Side-chain preferences of a minibinder against an Enterococcus DUF86 protein

The surface that the binder covers on the Enterococcus DUF86 domain-containing protein is formed by two helical segments, the short loop between them, and a helix from much later in the chain. It offers a patch of nonpolar side chains bordered by charged and polar ones. The binder is a 94-residue minibinder with three helices. All structures and binding outcomes described here are predictions drawn from a modelled interface, not measurements.

Target sequence: MNEVIGCCQEIQRTIERFGDNPLLFQEDEDYQRSVRMCCIEIGEIFAYRLSDSFRYSLTECNWQQIIRMRHYLVHKENRRGYRRMDIWRFIHQDVPDLQKALEEKMRKEGERNFV

Starting binder sequence: DLLKKYIKQFKQVKKILKKLSKKKLKKLKKSKKGNSKKLKKLKKKIKKFSKVLNKQEKKVEKYEKKGVPDEDVKENFKKANKIIETLYEDVFDD

At the start, the binder's first helix lies across target Leu23 and Leu24, its second helix reaches Leu23 through Phe49, and its third runs from target Asp20 and Pro22 to Met85, Trp88 and Arg89. Each design is made from, and compared with, the best sequence so far, called the baseline.

1. The E85A and Y88F variant shows improved predicted binding to the target. Both positions lie in the binder's third helix. Glu85 rests against target Pro22 and Trp88, whereas alanine reaches only Pro22. Phe88 keeps the tyrosine's contacts with target Pro22, Leu23 and Met85 and adds Gln26. Removing a carboxylate and a hydroxyl plausibly suits this largely nonpolar patch, although neither mutation can be credited alone. Both enter the baseline.

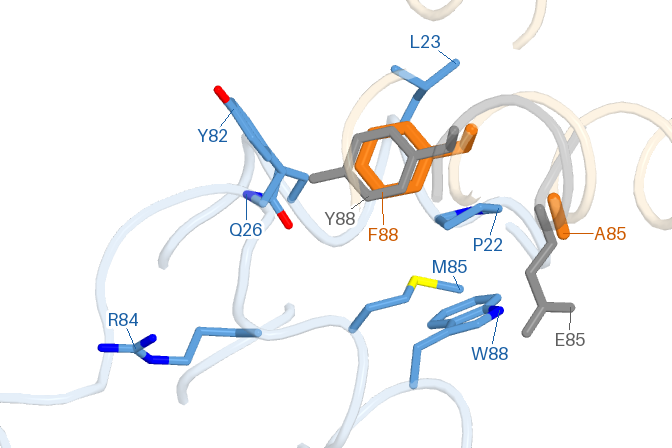
E85A and Y88F near target Pro22, Leu23, Gln26, Met85 and Trp88, with old side chains in gray, new ones in orange and target residues in blue. Throughout, dashed lines are the polar contacts of just the one model drawn; only those that persist from model to model count as bonds in the text.

2. Should E89Y be made, recognition of the target is predicted to improve. Glu89, in the binder's third helix, touches target Met85 and forms a salt bridge with target Arg89. Tyrosine gives up that ion pair but lies against Met85, Trp88 and Arg89, and hydrogen bonds to the backbone of Met85 and Arg89. Elsewhere, binder Gln9 gains a hydrogen bond to the backbone of target Phe18, while Phe88 leaves target Gln26. A broad ring with a polar tip appears to use this site better than a charge does, and the mutation is retained.

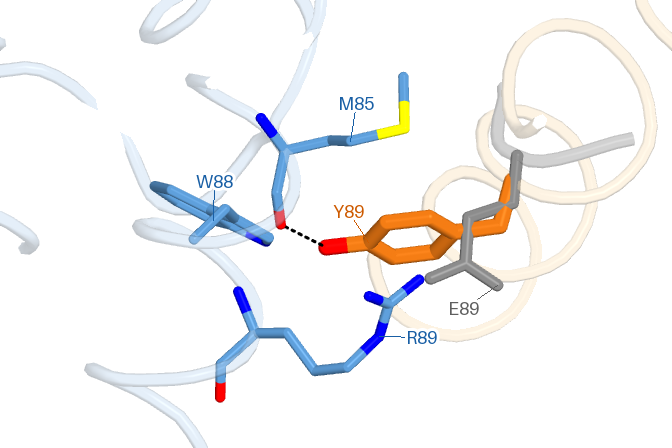
E89Y beside target Met85, Trp88 and Arg89.

3. The predicted outcome of I16W is a large loss of binding to the target. Ile16, in the binder's first helix, sits against target Leu23, Leu24 and Glu27, and tryptophan meets the same residues. The contacts therefore do not explain the loss, though the bulky indole may fit poorly in a space that suits isoleucine. The baseline keeps Ile16.

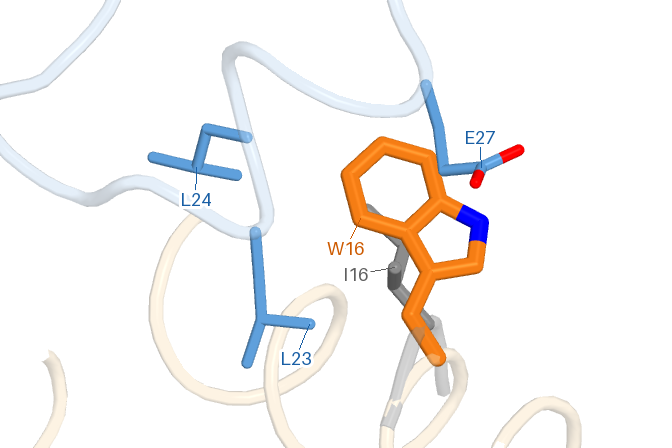
I16W with target Leu23, Leu24 and Glu27.

4. If K5E and I84A are applied to the binder, binding is expected to fall sharply. In the baseline, Lys5 of the first helix hydrogen bonds to the backbone of target Glu16, and Ile84 of the third grazes target Asn21 and Leu23. The variant cannot be placed reliably on the target, so its new contacts are unknown. A negative charge near Glu16 may be repelled, and alanine may remove useful packing, but these effects cannot be separated. Both mutations are discarded.

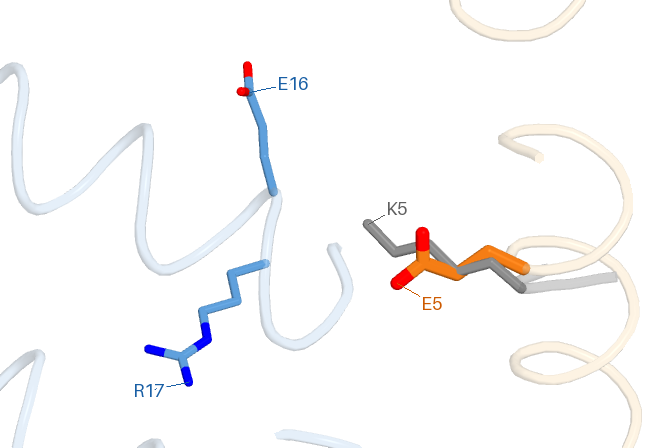
K5E alongside target Glu16 and Arg17.

5. The V73I variant shows essentially unchanged binding in the model. At this position in the binder's third helix, neither valine nor isoleucine makes a lasting contact with the target, so the added carbon presumably has little to act on. Val73 stays.

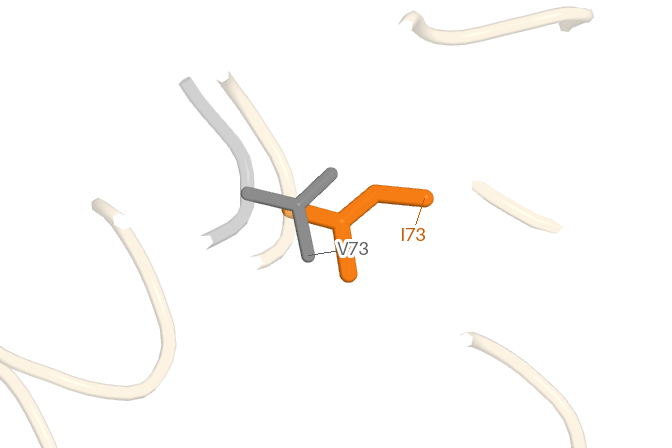
V73I, with no target residue near enough to be drawn.

6. Should I16E be made, recognition of the target is predicted to deteriorate. Glutamate in the binder's first helix still reaches target Leu23 and Glu27, but it loses Leu24 and brings its negative charge close to that of Glu27. The hydrogen bond from binder Gln9 to the backbone of target Phe18 also disappears. Repulsion and poorer nonpolar coverage are likely causes. Together with the tryptophan result, this suggests a site suited to a moderately sized aliphatic side chain, and Ile16 again remains.

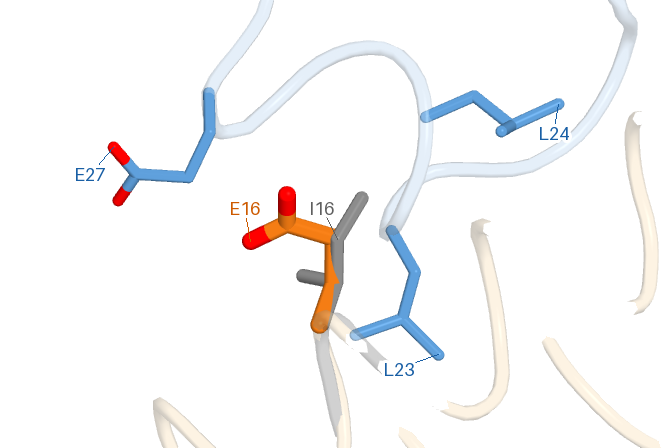
I16E facing target Leu23, Leu24 and Glu27.

7. The computed outcome of V13A, K41Q and I84V is a gain in binding to the target. In the binder's first helix, Val13 touches target Asn21, Leu23 and Leu24, while alanine touches only Leu23. Position 41, in the second helix, has no steady target contact with either side chain. Position 84 remains marginal, brushing target Asn21 and Pro22 instead of Asn21 and Leu23. Binder Lys5 now meets target Arg17 and binder Leu17 meets Leu23, although Asn81 loses hydrogen bonds to target Asn21 and the Asp20 backbone, and Ala85 leaves target Pro22. A smaller residue at position 13 may let the first helix settle differently, but no mutation is isolated here. All three join the baseline.

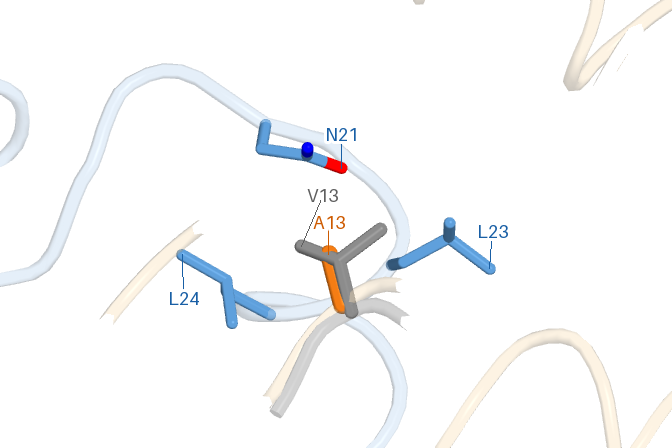
V13A next to target Asn21, Leu23 and Leu24.

8. If L17H and D93A are applied, predicted binding goes down. Histidine in the binder's first helix keeps the contact with target Leu23 but offers it a more polar partner. Asp93, in the binder's terminal loop, touches target Met85 and pairs with Arg89, and alanine preserves only the Met85 contact. Binder Lys5 also loses its hold on target Arg17. New contacts from binder Asn81, Ala85 and Phe88 evidently do not compensate. Either the polar ring or the missing salt bridge could account for the decline, and neither mutation is kept.

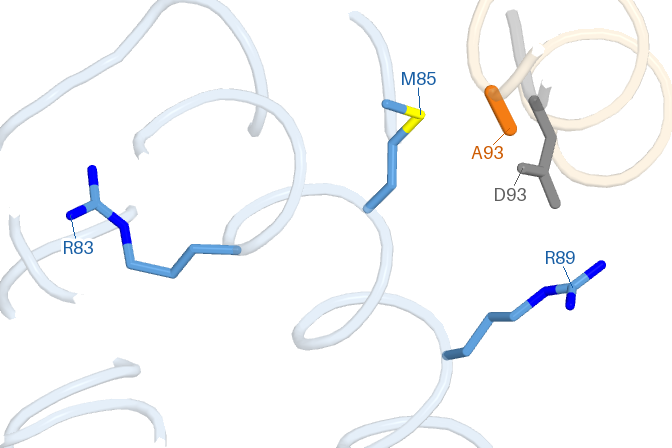
D93A near target Arg83, Met85 and Arg89.

9. The L17H, K74R and F77M variant shows reduced predicted binding. Binder His17 again lies against target Leu23. In the third helix, Arg74 forms a salt bridge with target Glu16 that lysine did not make, while position 77 has no stable target contact before or after. Binder Leu53, Asn81 and Ala85 gain contacts, but Lys5 again parts from target Arg17. Since Asp93 is intact here, suspicion falls on the histidine shared with the previous design. The baseline is unchanged.

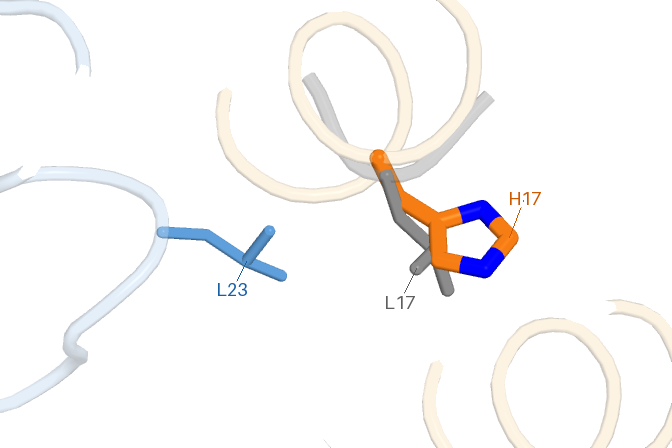
L17H against target Leu23.

10. Should L20K be made, recognition of the target is expected to weaken. Leu20, in the binder's first helix, rests on target Gln26. Lysine keeps that contact and reaches target Glu27 to form a salt bridge, but the neighbouring binder Lys19 loses its own bridge to the same glutamate. Binder Lys5 also loses its hydrogen bond to the backbone of target Arg17. The new ion pair thus seems merely to replace an existing one, at the cost of a nonpolar side chain. Leu20 is retained.

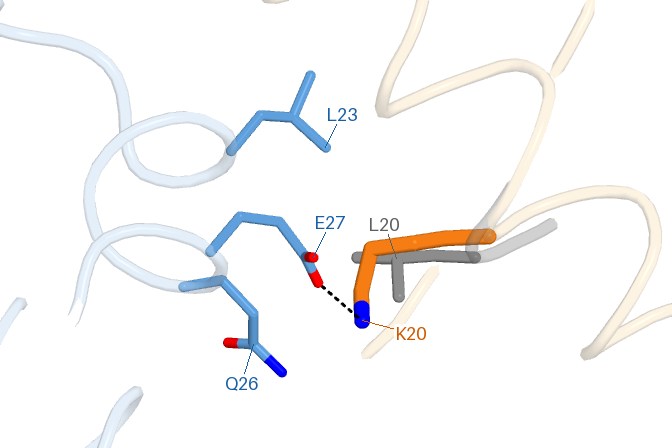
L20K with target Leu23, Gln26 and Glu27.

11. The modelled outcome of L17H, K27E and K74R is a loss of binding. Binder His17 still touches target Leu23, position 27 in the first helix makes no lasting target contact with either charge, and Arg74 only brushes target Glu16. Binder Lys5 trades its hydrogen bond to the target Arg17 backbone for a salt bridge with Glu16, while Gln9 bonds to that backbone and Ala13 reaches target Leu24. Every design containing His17 has fared worse, which suggests, without isolating the effect, that Leu23 prefers an aliphatic partner here. None of these mutations is adopted.

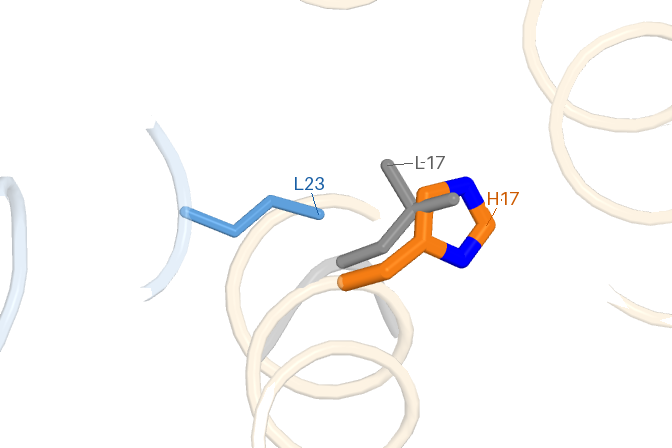
L17H and the neighbouring target Leu23.

12. If Y6R is applied to the binder, predicted binding stays flat. Neither tyrosine nor arginine at this first-helix position engages the target steadily, which probably explains why so large a chemical change is tolerated. The baseline keeps Tyr6.

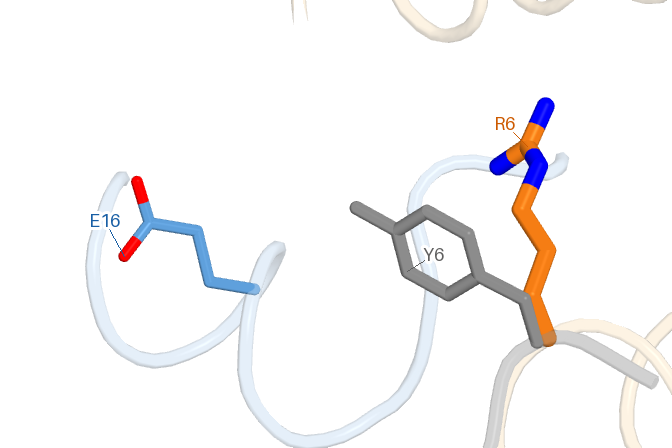
Y6R shown with target Glu16.

13. The Q12R variant shows about the same predicted binding as the baseline. Gln12, in the binder's first helix, lies against target Leu24, and arginine does likewise without gaining a salt bridge. The methylene groups common to both side chains may be all that this contact needs. The mutation is not carried forward.

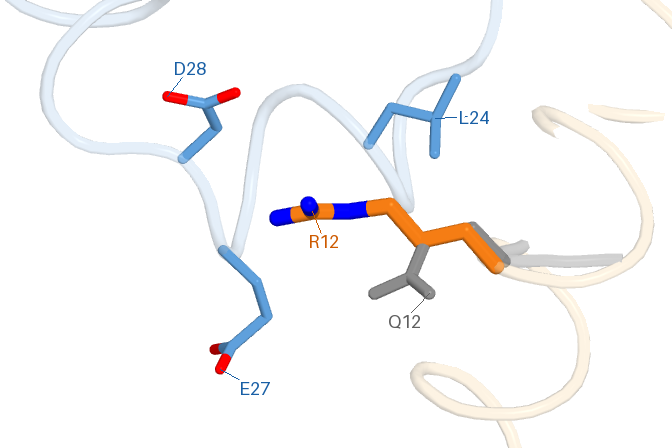
Q12R near target Leu24, Glu27 and Asp28.

14. Should Y6R, Q12R and F49L be made together, recognition of the target is predicted to continue largely unaltered. The two arginines behave as they do singly. In the binder's second helix, leucine only skims target Leu23, which Phe49 contacts more fully. Binder Asn81 and Ala85 regain contacts with the target Asp20 backbone and Pro22, while Lys5 loses its hydrogen bond to the Glu16 backbone and its packing against Arg17. These changes may offset one another, and the baseline stands.

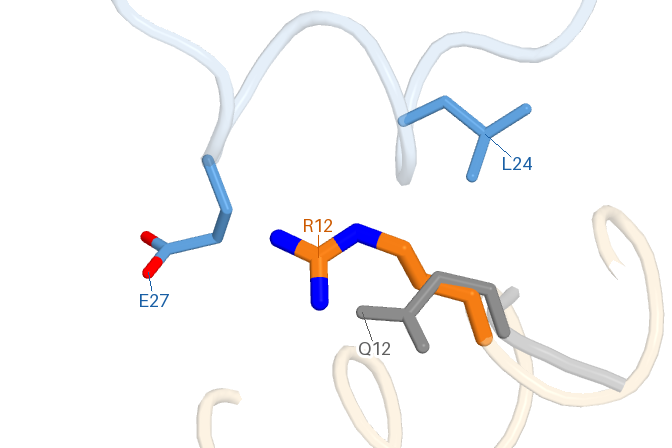
Q12R beside target Leu24 and Glu27.

15. The predicted outcome of Y6H, Y89R and F92I is a severe loss of binding. Binder Tyr89 lies against target Met85 and Arg89 and hydrogen bonds to the latter's backbone. Arginine forfeits these interactions and places a positive charge beside target Arg89. Further along the third helix, isoleucine loses the light contact of Phe92 with target Leu23 and Met85, while position 6 remains disengaged. Binder Val84 and Phe88 gain some packing. Lost aromatic contact and repulsion at position 89 offer the likeliest explanation, though the other mutations may contribute. All three are rejected.

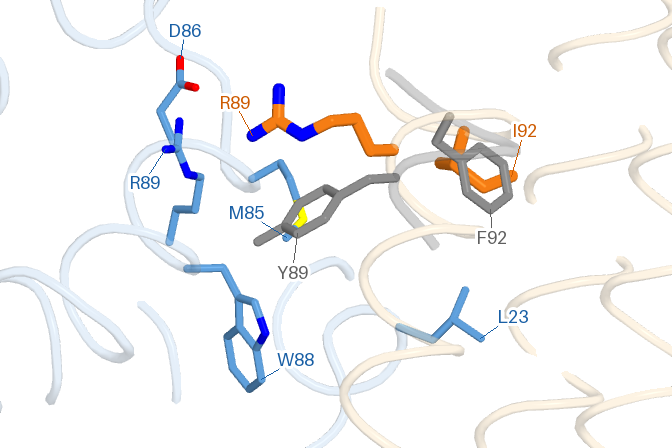
Y89R and F92I with target Leu23, Met85, Asp86, Trp88 and Arg89.

16. If K74R is applied alone, binding is expected to stay level. Arginine in the binder's third helix forms a salt bridge with target Glu16 where lysine has no steady contact, and binder Ala85 returns to target Pro22. An ion pair at the rim may yield little because water competes for both charges. This neutral result also makes K74R an unlikely cause of the losses in designs 9 and 11, pointing further toward L17H. Lys74 stays.

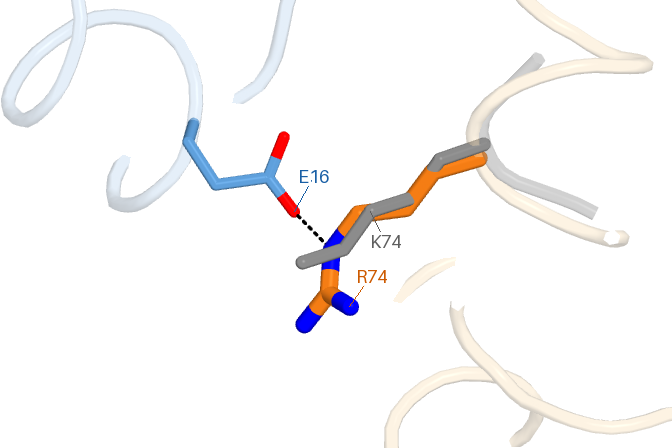
K74R opposite target Glu16.

The best design overall is design 7, which carries V13A, K41Q, I84V, E85A, Y88F and E89Y. Its predicted binding is far better than that of the starting sequence, and its interface is modelled with confidence.

Final binder sequence: DLLKKYIKQFKQAKKILKKLSKKKLKKLKKSKKGNSKKLKQLKKKIKKFSKVLNKQEKKVEKYEKKGVPDEDVKENFKKANKIVATLFYDVFDD

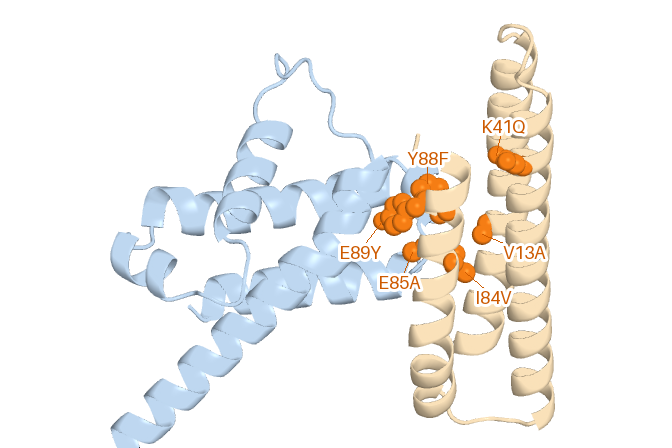
The whole final complex, with the target in pale blue, the binder in pale orange and the side chains that differ from the start as orange spheres.

The predictions favor a binder that covers target Pro22, Leu23 and Leu24 with nonpolar side chains of suitable size: isoleucine at binder position 16, leucine at 17 and phenylalanine at 88, with Leu20 alongside on target Gln26. Smaller residues at 13, 84 and 85 accompany the gains, although each was introduced with other mutations. Against target Met85 and Arg89, the favored residue at binder position 89 is tyrosine, which provides both a ring and a hydrogen bond and is the only improvement shown by a single mutation.

Around this centre, the favored design keeps binder Lys5 on the backbone of target Glu16 and Arg17, Asn81 on target Asp20, Lys19 paired with target Glu27, and Asp93 paired with target Arg89. Binder positions 6, 12, 49, 73 and 74 tolerate the substitutions tried, and a new salt bridge does not by itself improve predicted binding. The predictions disfavor great bulk or a negative charge at binder position 16 and lysine at 20. On the less direct evidence of combined mutations, they also disfavor histidine at 17, an acidic residue at 5 and a basic one at 89.